# Mutating a nanobody against a Streptomyces integration host factor-like protein

The target was the integration host factor-like helix-two turn-helix domain-containing protein from Streptomyces.

Target sequence: MGPMKKIPGQRSPVECARALDQALEAQRARTALVRAIKNGEVDCVQALERAARDALAGDMLAKDFLLALPGVGPAQTAKLMTKLGLSDTRRLRSLAPVQRELIGAAVRS

Starting nanobody sequence: DVQLVESGGGLVQAGGSLRLSCAASGFTLGNYSMYWGRQAPGKGREWVSGILNDGDYTAYAKSVKGRFTISRDNAKNTLYLQMNNLKPEDTALYYCARLKSFDGGGDYWGQGTQVTVSS

Computed backbone of the complex, before any changes:
Amino acid sequence: MGPMKKIPGQRSPVECARALDQALEAQRARTALVRAIKNGEVDCVQALERAARDALAGDMLAKDFLLALPGVGPAQTAKLMTKLGLSDTRRLRSLAPVQRELIGAAVRS
Amino acid sequence: DVQLVESGGGLVQAGGSLRLSCAASGFTLGNYSMYWGRQAPGKGREWVSGILNDGDYTAYAKSVKGRFTISRDNAKNTLYLQMNNLKPEDTALYYCARLKSFDGGGDYWGQGTQVTVSS
Repeated sequence: MGPMKKIPGQRSPVECARALDQALEAQRARTALVRAIKNGEVDCVQALERAARDALAGDMLAKDFLLALPGVGPAQTAKLMTKLGLSDTRRLRSLAPVQRELIGAAVRS
Repeated sequence: DVQLVESGGGLVQAGGSLRLSCAASGFTLGNYSMYWGRQAPGKGREWVSGILNDGDYTAYAKSVKGRFTISRDNAKNTLYLQMNNLKPEDTALYYCARLKSFDGGGDYWGQGTQVTVSS
């Protein structure tokens, strides 16, 4: 990547490329987390603990995580979100450890 | 005003049992998921057990699983923790807390009740 000239008041091509790379890395991290559950590499609680330590996976919405789990549909997701008091803006990194364990218990049954 | 008042603590010998109670006032317990936490002297707070608002699912910290049982009586607005086979490392101030959607943990907790387990 060569030197880039900035136009006043606009994002440089380097800044745009960096933003795209960050968005793609975030998407890959979320996909990898879900795949690890589906492959049996980790269970739900282990995936949530992994997400708590990873800035990219931890930025995933709790709602989106639940919807991506095998056997968990929109109705079960909405019910669990309500029971745990989780807003639609709740990120995985902000779940308390007790919430992660309660999610795990609920989805294992 | 929202209040949580813990009781049932005390001094007990290792291997013994205690039942803690958490009386809620100022809100309907059945509308909230709840948990017990504890804090040993000179240590940070740790969660012990949690329960969903209707009691469908419970969770336990690894150190207490199989020995402690969380339960709720929503008609009495009360949360319980049955503690069996107590160990000296269970010595701590035990508190109950209400889970809330915006803070990730509890938004109210009680003053706590002391549990002391002698060897």

All structures here were predicted, and every binding outcome was computed from them rather than measured.

## Variant 1: S33->L

Placing S33->L in the nanobody (numbered sequentially along its chain) gave a better predicted binder than the starting design. In CDR1, S33 had made a hydrogen bond to the backbone of target K83. Leucine gave up that bond and settled against target L84 and L102.

A hydroxyl can often find equally good partners in water, whereas nonpolar side chains benefit from being buried together. Covering the target's leucines was therefore probably worth more than the lost bond. This variant became the parent, the best design so far and the base for further mutations.

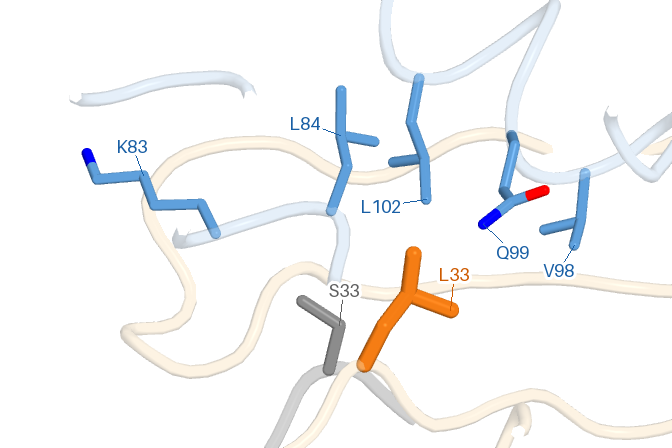
S33->L near target K83, L84 and L102, with the old side chain in gray, the new one in orange and target residues in blue. Each close-up shows one of several predicted models, with close polar atoms joined by dashes; some don't hold up in repeat predictions, and the text doesn't count them.

## Variant 2: D56->R

As far as predicted binding went, D56->R was detrimental. In the parent, D56 of CDR2 formed a salt bridge with target K83. Arginine put a positive charge beside that same lysine, and the switch from attraction to repulsion is the likely reason for the decline. The parent kept D56.

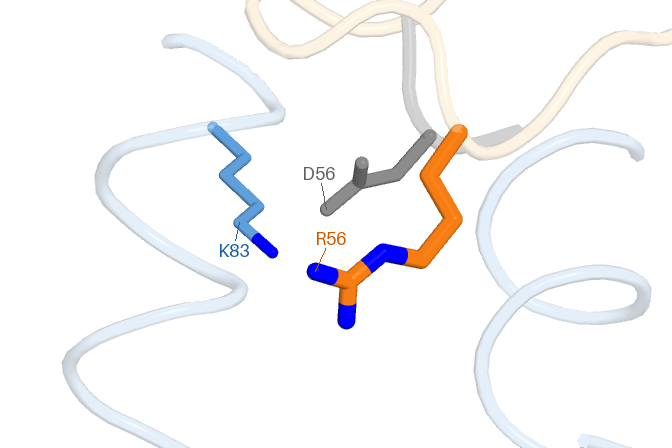
D56->R beside target K83.

## Variant 3: L52->W + D56->Y

L52->W + D56->Y seemed to diminish modelled affinity greatly. In the parent's CDR2, L52 lay against target K83, L84 and L102, while D56 paired with the charge of K83. The variant could not be placed reliably on the target, so its contacts were unknown.

Tryptophan may have been too large for the leucine's space, and tyrosine could not maintain a salt bridge. Either or both could have done the damage, and neither was carried forward.

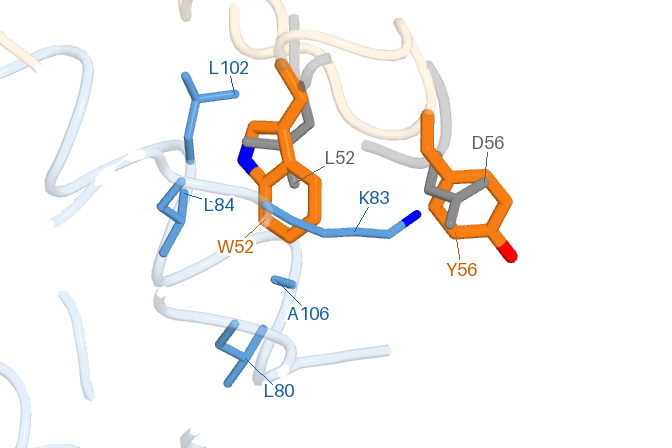
L52->W + D56->Y with target L80, K83, L84, L102 and A106.

## Variant 4: D54->Q

The computed effect of D54->Q on binding was unfavorable. D54 in CDR2 had rested against target K83 and formed a salt bridge with it, but glutamine made no lasting contact with the target. Elsewhere, binder Y57 gained a hydrogen bond to target S109, which apparently did not compensate.

Glutamine is polar but neutral, so the result suggested that polarity was no substitute for a negative charge near this lysine. D54 stayed.

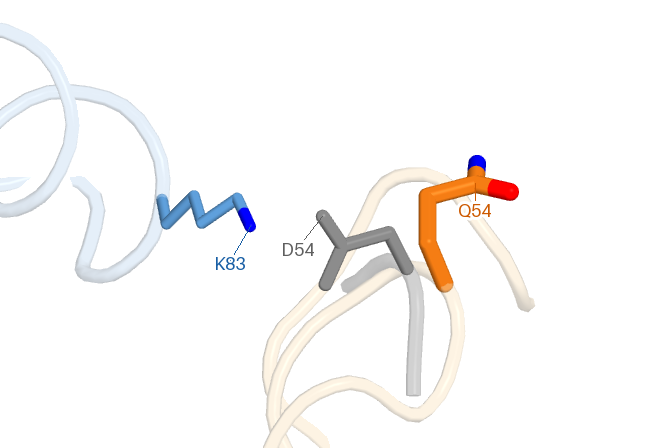
D54->Q beside target K83.

## Variant 5: G50->L

The G50->L variant was predicted to bind far less avidly than the parent. G50 in CDR2 had only grazed target V98 and L102, and with leucine there the prediction settled on no dependable binding mode.

A glycine near hydrophobic target residues can look like a gap waiting to be filled. It can also mark a place where two surfaces approach too closely to admit a large side chain, which seemed the likelier reading here. The parent retained G50.

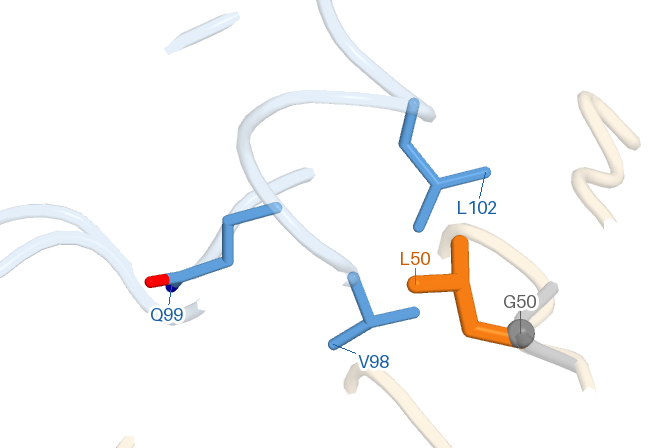
G50->L laid onto the parent's pose, with target V98, Q99 and L102.

## Variant 6: S101->Y + D103->F

For S101->Y + D103->F, predicted affinity came out about level with the parent's. Both positions lie in CDR3. Tyrosine sat against target G85, as serine had, while phenylalanine just brushed target T89, replacing an aspartate that had no stable partner. In CDR2, Y57 picked up a hydrogen bond to target S109, and D54 lost its packing against target K83.

The aromatic rings seemed to find little new surface to cover, although opposing effects could also have cancelled. The parent was unchanged.

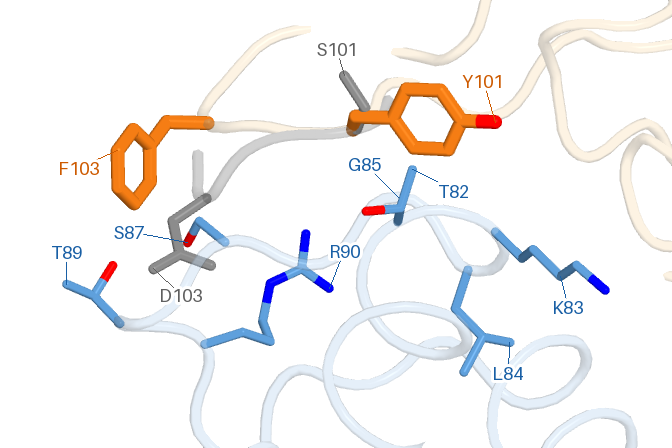
S101->Y + D103->F with target residues including K83, G85, S87, T89 and R90.

## Variant 7: A59->L + D103->Q

With A59->L + D103->Q, the nanobody was expected to be a much poorer binder than the parent. A59 in CDR2 had fitted against target E101 and L102, whereas D103 in CDR3 had no persistent contact. No trustworthy complex emerged for the variant.

Because binder position 103 had changed without net cost in variant 6, crowding at position 59 was the more plausible cause, though neither mutation was tested alone. Both were dropped.

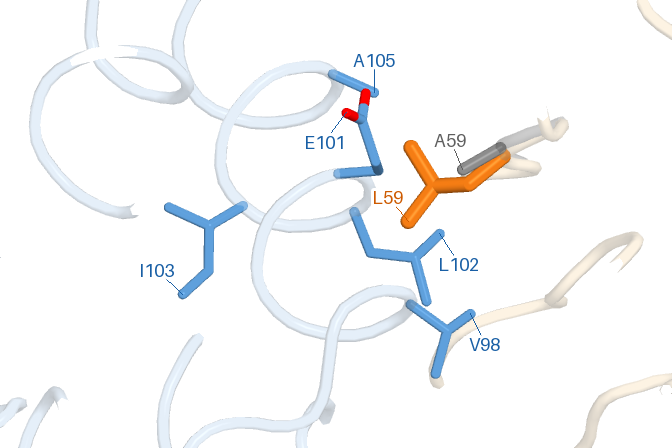
A59->L laid onto the parent's pose, among target V98, E101, L102 and A105.

## Variant 8: Y35->D

In terms of modelled binding, Y35->D was severely detrimental. Y35 of CDR1 had leaned on target V98, and the aspartate variant had no well-defined position on the target.

Aspartate is much shorter than tyrosine, and its charge is costly to bury beside a valine. The mutation probably removed a useful nonpolar contact and left an unsatisfied charge in its place. Y35 was kept.

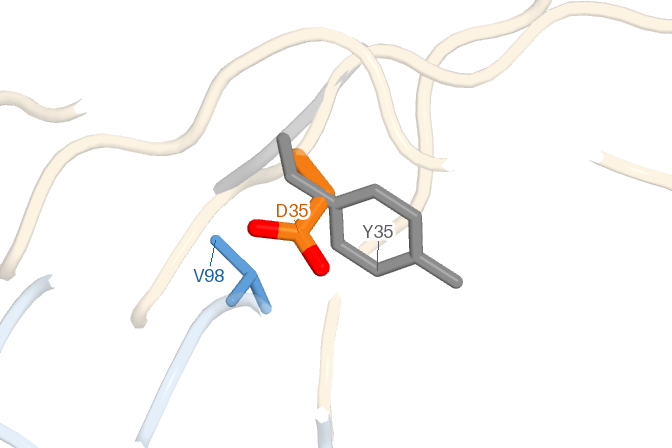
Y35->D laid onto the parent's pose, next to target V98.

## Variant 9: G50->W + S101->T

G50->W + S101->T appeared to cut predicted affinity sharply. In the parent, G50 of CDR2 made glancing contact with target V98 and L102, and S101 of CDR3 met target G85. The variant's placement was too uncertain for contacts to be read.

Serine to threonine is a modest change, while glycine to tryptophan is the largest possible increase in size. Together with G50->L, this pointed to a lack of room at position 50, without ruling out a contribution from threonine. Neither mutation was retained.

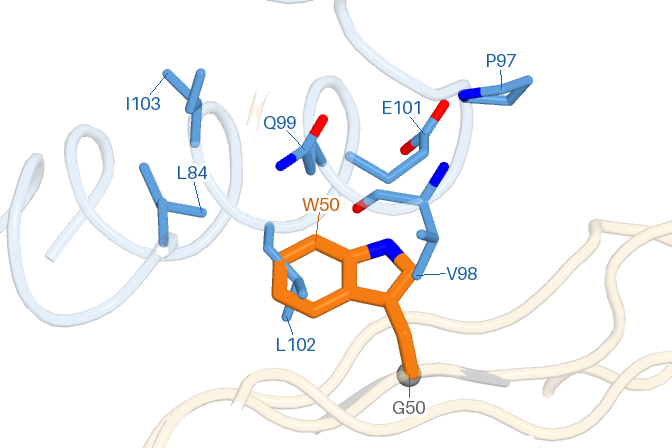
G50->W laid onto the parent's pose, with target residues including V98, Q99, E101 and L102.

## Variant 10: I51->Q + Y57->W

The predicted effect of I51->Q + Y57->W on binding was strongly unfavorable. Within CDR2, I51 had only just reached target L102, while Y57 spread across target A105, A106 and S109. The double mutant yielded no convincing bound arrangement.

Glutamine might have disturbed the hydrophobic packing that supports the loop, or tryptophan might have fitted poorly against the end of the target helix. The contacts could not distinguish these possibilities, and the parent stood.

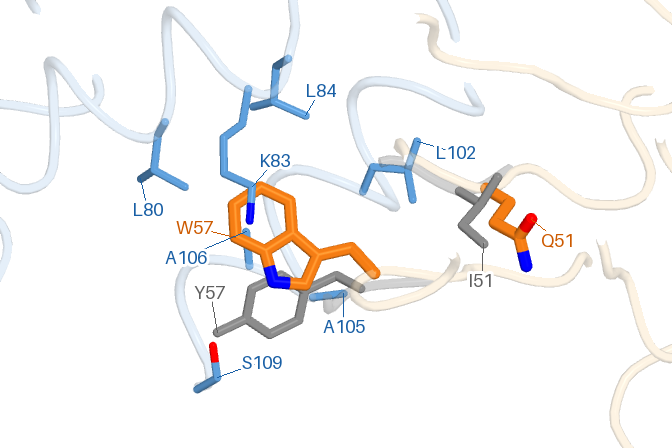
I51->Q + Y57->W with target residues including L102, A105, A106 and S109.

## Variant 11: D56->G

The D56->G variant was expected to bind less avidly than the parent. The salt bridge from this CDR2 position to target K83 disappeared, and glycine offered no consistent contact in return.

Unlike arginine in variant 2, glycine introduced no repelling charge. Losses with both suggested that the aspartate itself was useful, although glycine may also have loosened the loop. D56 again remained.

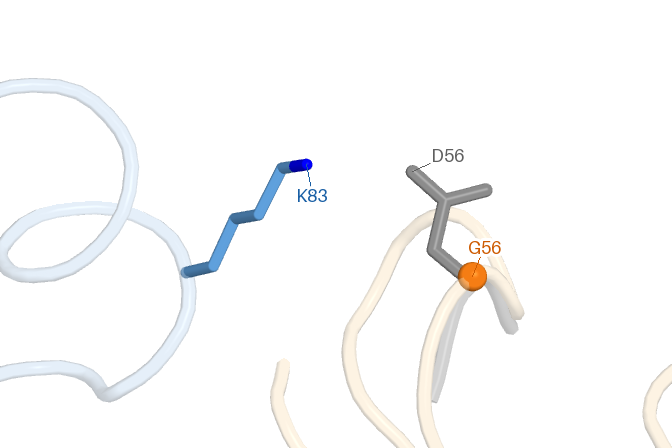
D56->G beside target K83.

## Variant 12: N53->S + S101->Y

N53->S + S101->Y led to a gain in predicted affinity. In CDR2, N53 had pressed against target K83, which the smaller serine hardly reached. In CDR3, Y101 preserved the contact that S101 had made with target G85.

These contacts did not explain the improvement. S101->Y had also appeared in the neutral variant 6, but with a different partner, so neither mutation could be credited separately. Both passed into the new parent.

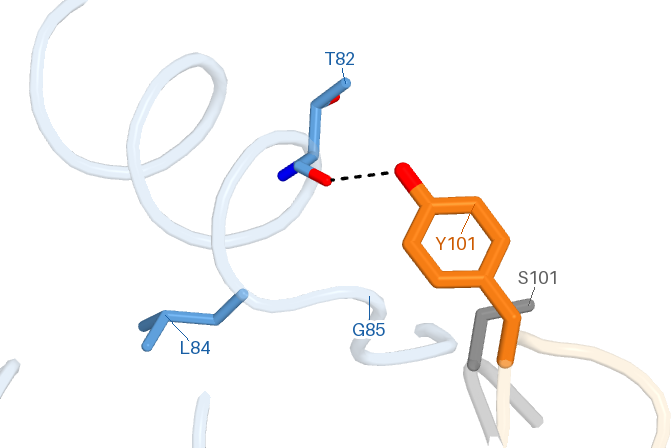
S101->Y with target T82, L84 and G85.

## Variant 13: S53->E

Introducing S53->E gave a poorer predicted binder than the new parent. Glutamate made fuller contact with target K83 than serine had, but it formed no salt bridge, and its CDR2 neighbor D54 lost its own packing against that lysine.

An extra acid near a lysine may seem attractive, but binder D54 and D56 already served this one. Glutamate may have competed with them for space or crowded the loop with negative charge. It was not adopted.

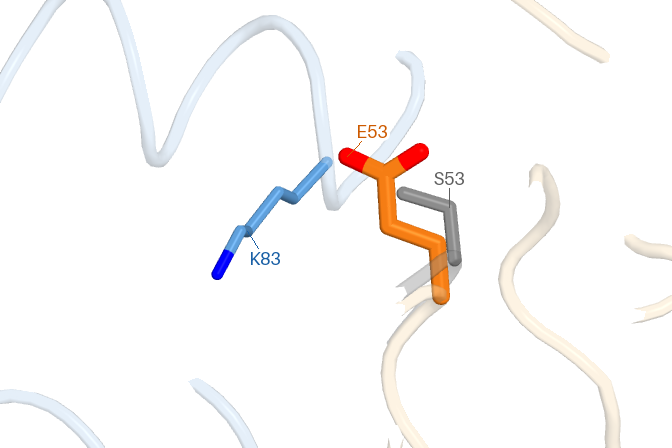
S53->E beside target K83.

## Variant 14: L33->Y

For computed binding, L33->Y was highly detrimental. L33 in CDR1 had nestled against target L84 and L102, and with tyrosine the nanobody found no reliable fit.

Leucine had improved on serine here, but further bulk did not extend that gain. A rigid ring tipped with a hydroxyl probably exceeded what this nonpolar space could accommodate. The parent kept L33.

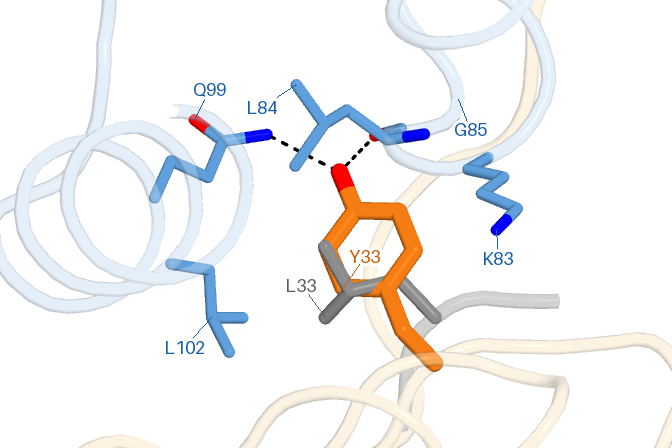
L33->Y among target K83, L84, G85, Q99 and L102.

## Variant 15: S53->P + F102->G

S53->P + F102->G seemed to enhance predicted affinity. In CDR2, proline lay against target K83, which serine had only skimmed. In CDR3, replacing F102 removed its contact with target S87, but glycine kept the backbone-to-backbone hydrogen bond with target G85 and added a bond from its own backbone to target R90.

Proline restricts a backbone and glycine frees it, so the pair may have steadied CDR2 while letting CDR3 adapt to the target loop. Their separate contributions were unknown, and the double mutant became the parent.

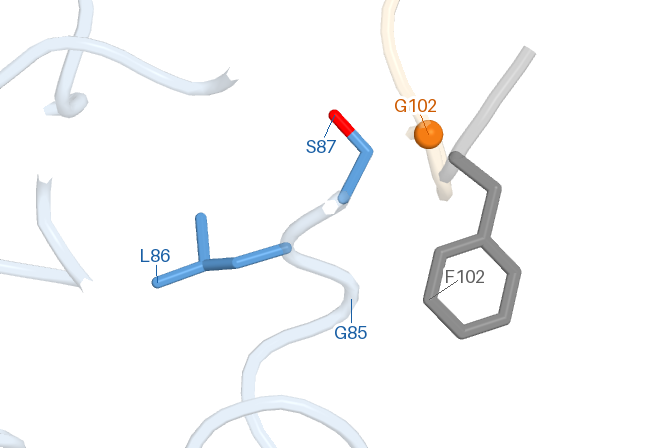
F102->G with target G85, L86 and S87.

## Variant 16: L33->W + P53->D

The modelled effect of L33->W + P53->D on binding was very unfavorable. The parent had set L33 of CDR1 against target L84 and L102, and P53 of CDR2 against target K83. How the variant would sit on the target was unresolved.

Each mutation echoed an earlier loss: a large aromatic at position 33, and an acid at position 53. Both may have contributed, and neither was kept.

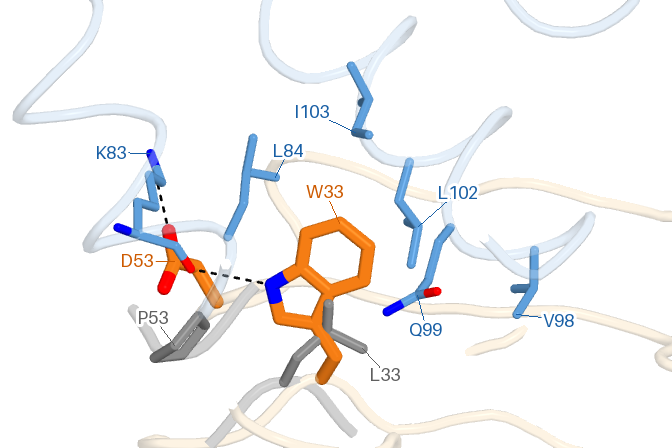
L33->W + P53->D with target residues including K83, L84, V98 and L102.

## The design carrying S33->L + N53->P + S101->Y + F102->G

Variant 15 ranked highest overall. It was predicted to bind far better than the starting nanobody, and its interface was modelled with confidence.

Final sequence: DVQLVESGGGLVQAGGSLRLSCAASGFTLGNYLMYWGRQAPGKGREWVSGILPDGDYTAYAKSVKGRFTISRDNAKNTLYLQMNNLKPEDTALYYCARLKYGDGGGDYWGQGTQVTVSS

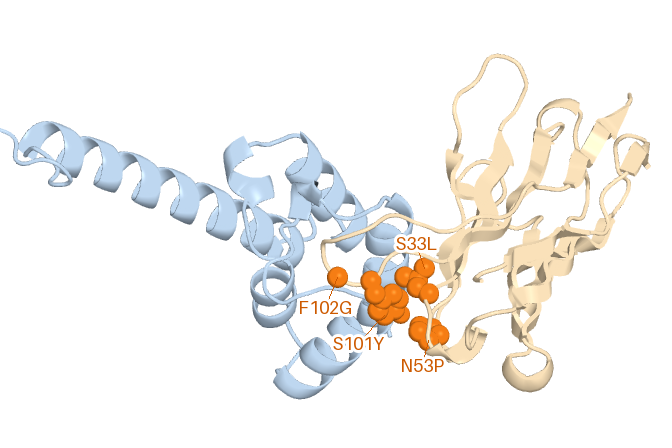
The whole final complex, with the target in pale blue, the binder in pale orange and the side chains that differ from the start as orange spheres.

## What this target wants from a binder

The predictions favored a closely fitted nonpolar center. Binder L33 and L52 covered target L84 and L102, binder Y35 and framework W47 met target V98, and binder Y57 lay across target A105 and A106 while hydrogen bonding to S109. Size appeared to matter as much as hydrophobicity: leucine was the best residue tried at binder position 33, glycine was preferred at 50, and the small alanine probably suited 59.

Around target K83, the models favored aspartates at binder positions 54 and 56, with a compact, uncharged residue at 53.

Along the target loop, the best design used both the backbone and the side chains of CDR3. Binder Y101 contacted target G85 and hydrogen bonded to the backbone of target K83, while the backbone of binder G102 engaged target G85 and R90. Binder D103, earlier without a stable partner, now hydrogen bonded to target S87 and T89 and formed a salt bridge with R90. Binder K100 sat near the like charge of target R90, a possible liability that went untested. Support for binder P53, Y101 and G102 came only from paired mutations.

The predictions argued against bulk at binder position 50, aromatic rings at 33, an acid at 35 or 53, and removal of the charge at 54 or 56. Larger side chains at 52, 57 and 59 also looked risky, although each was tried only alongside another mutation.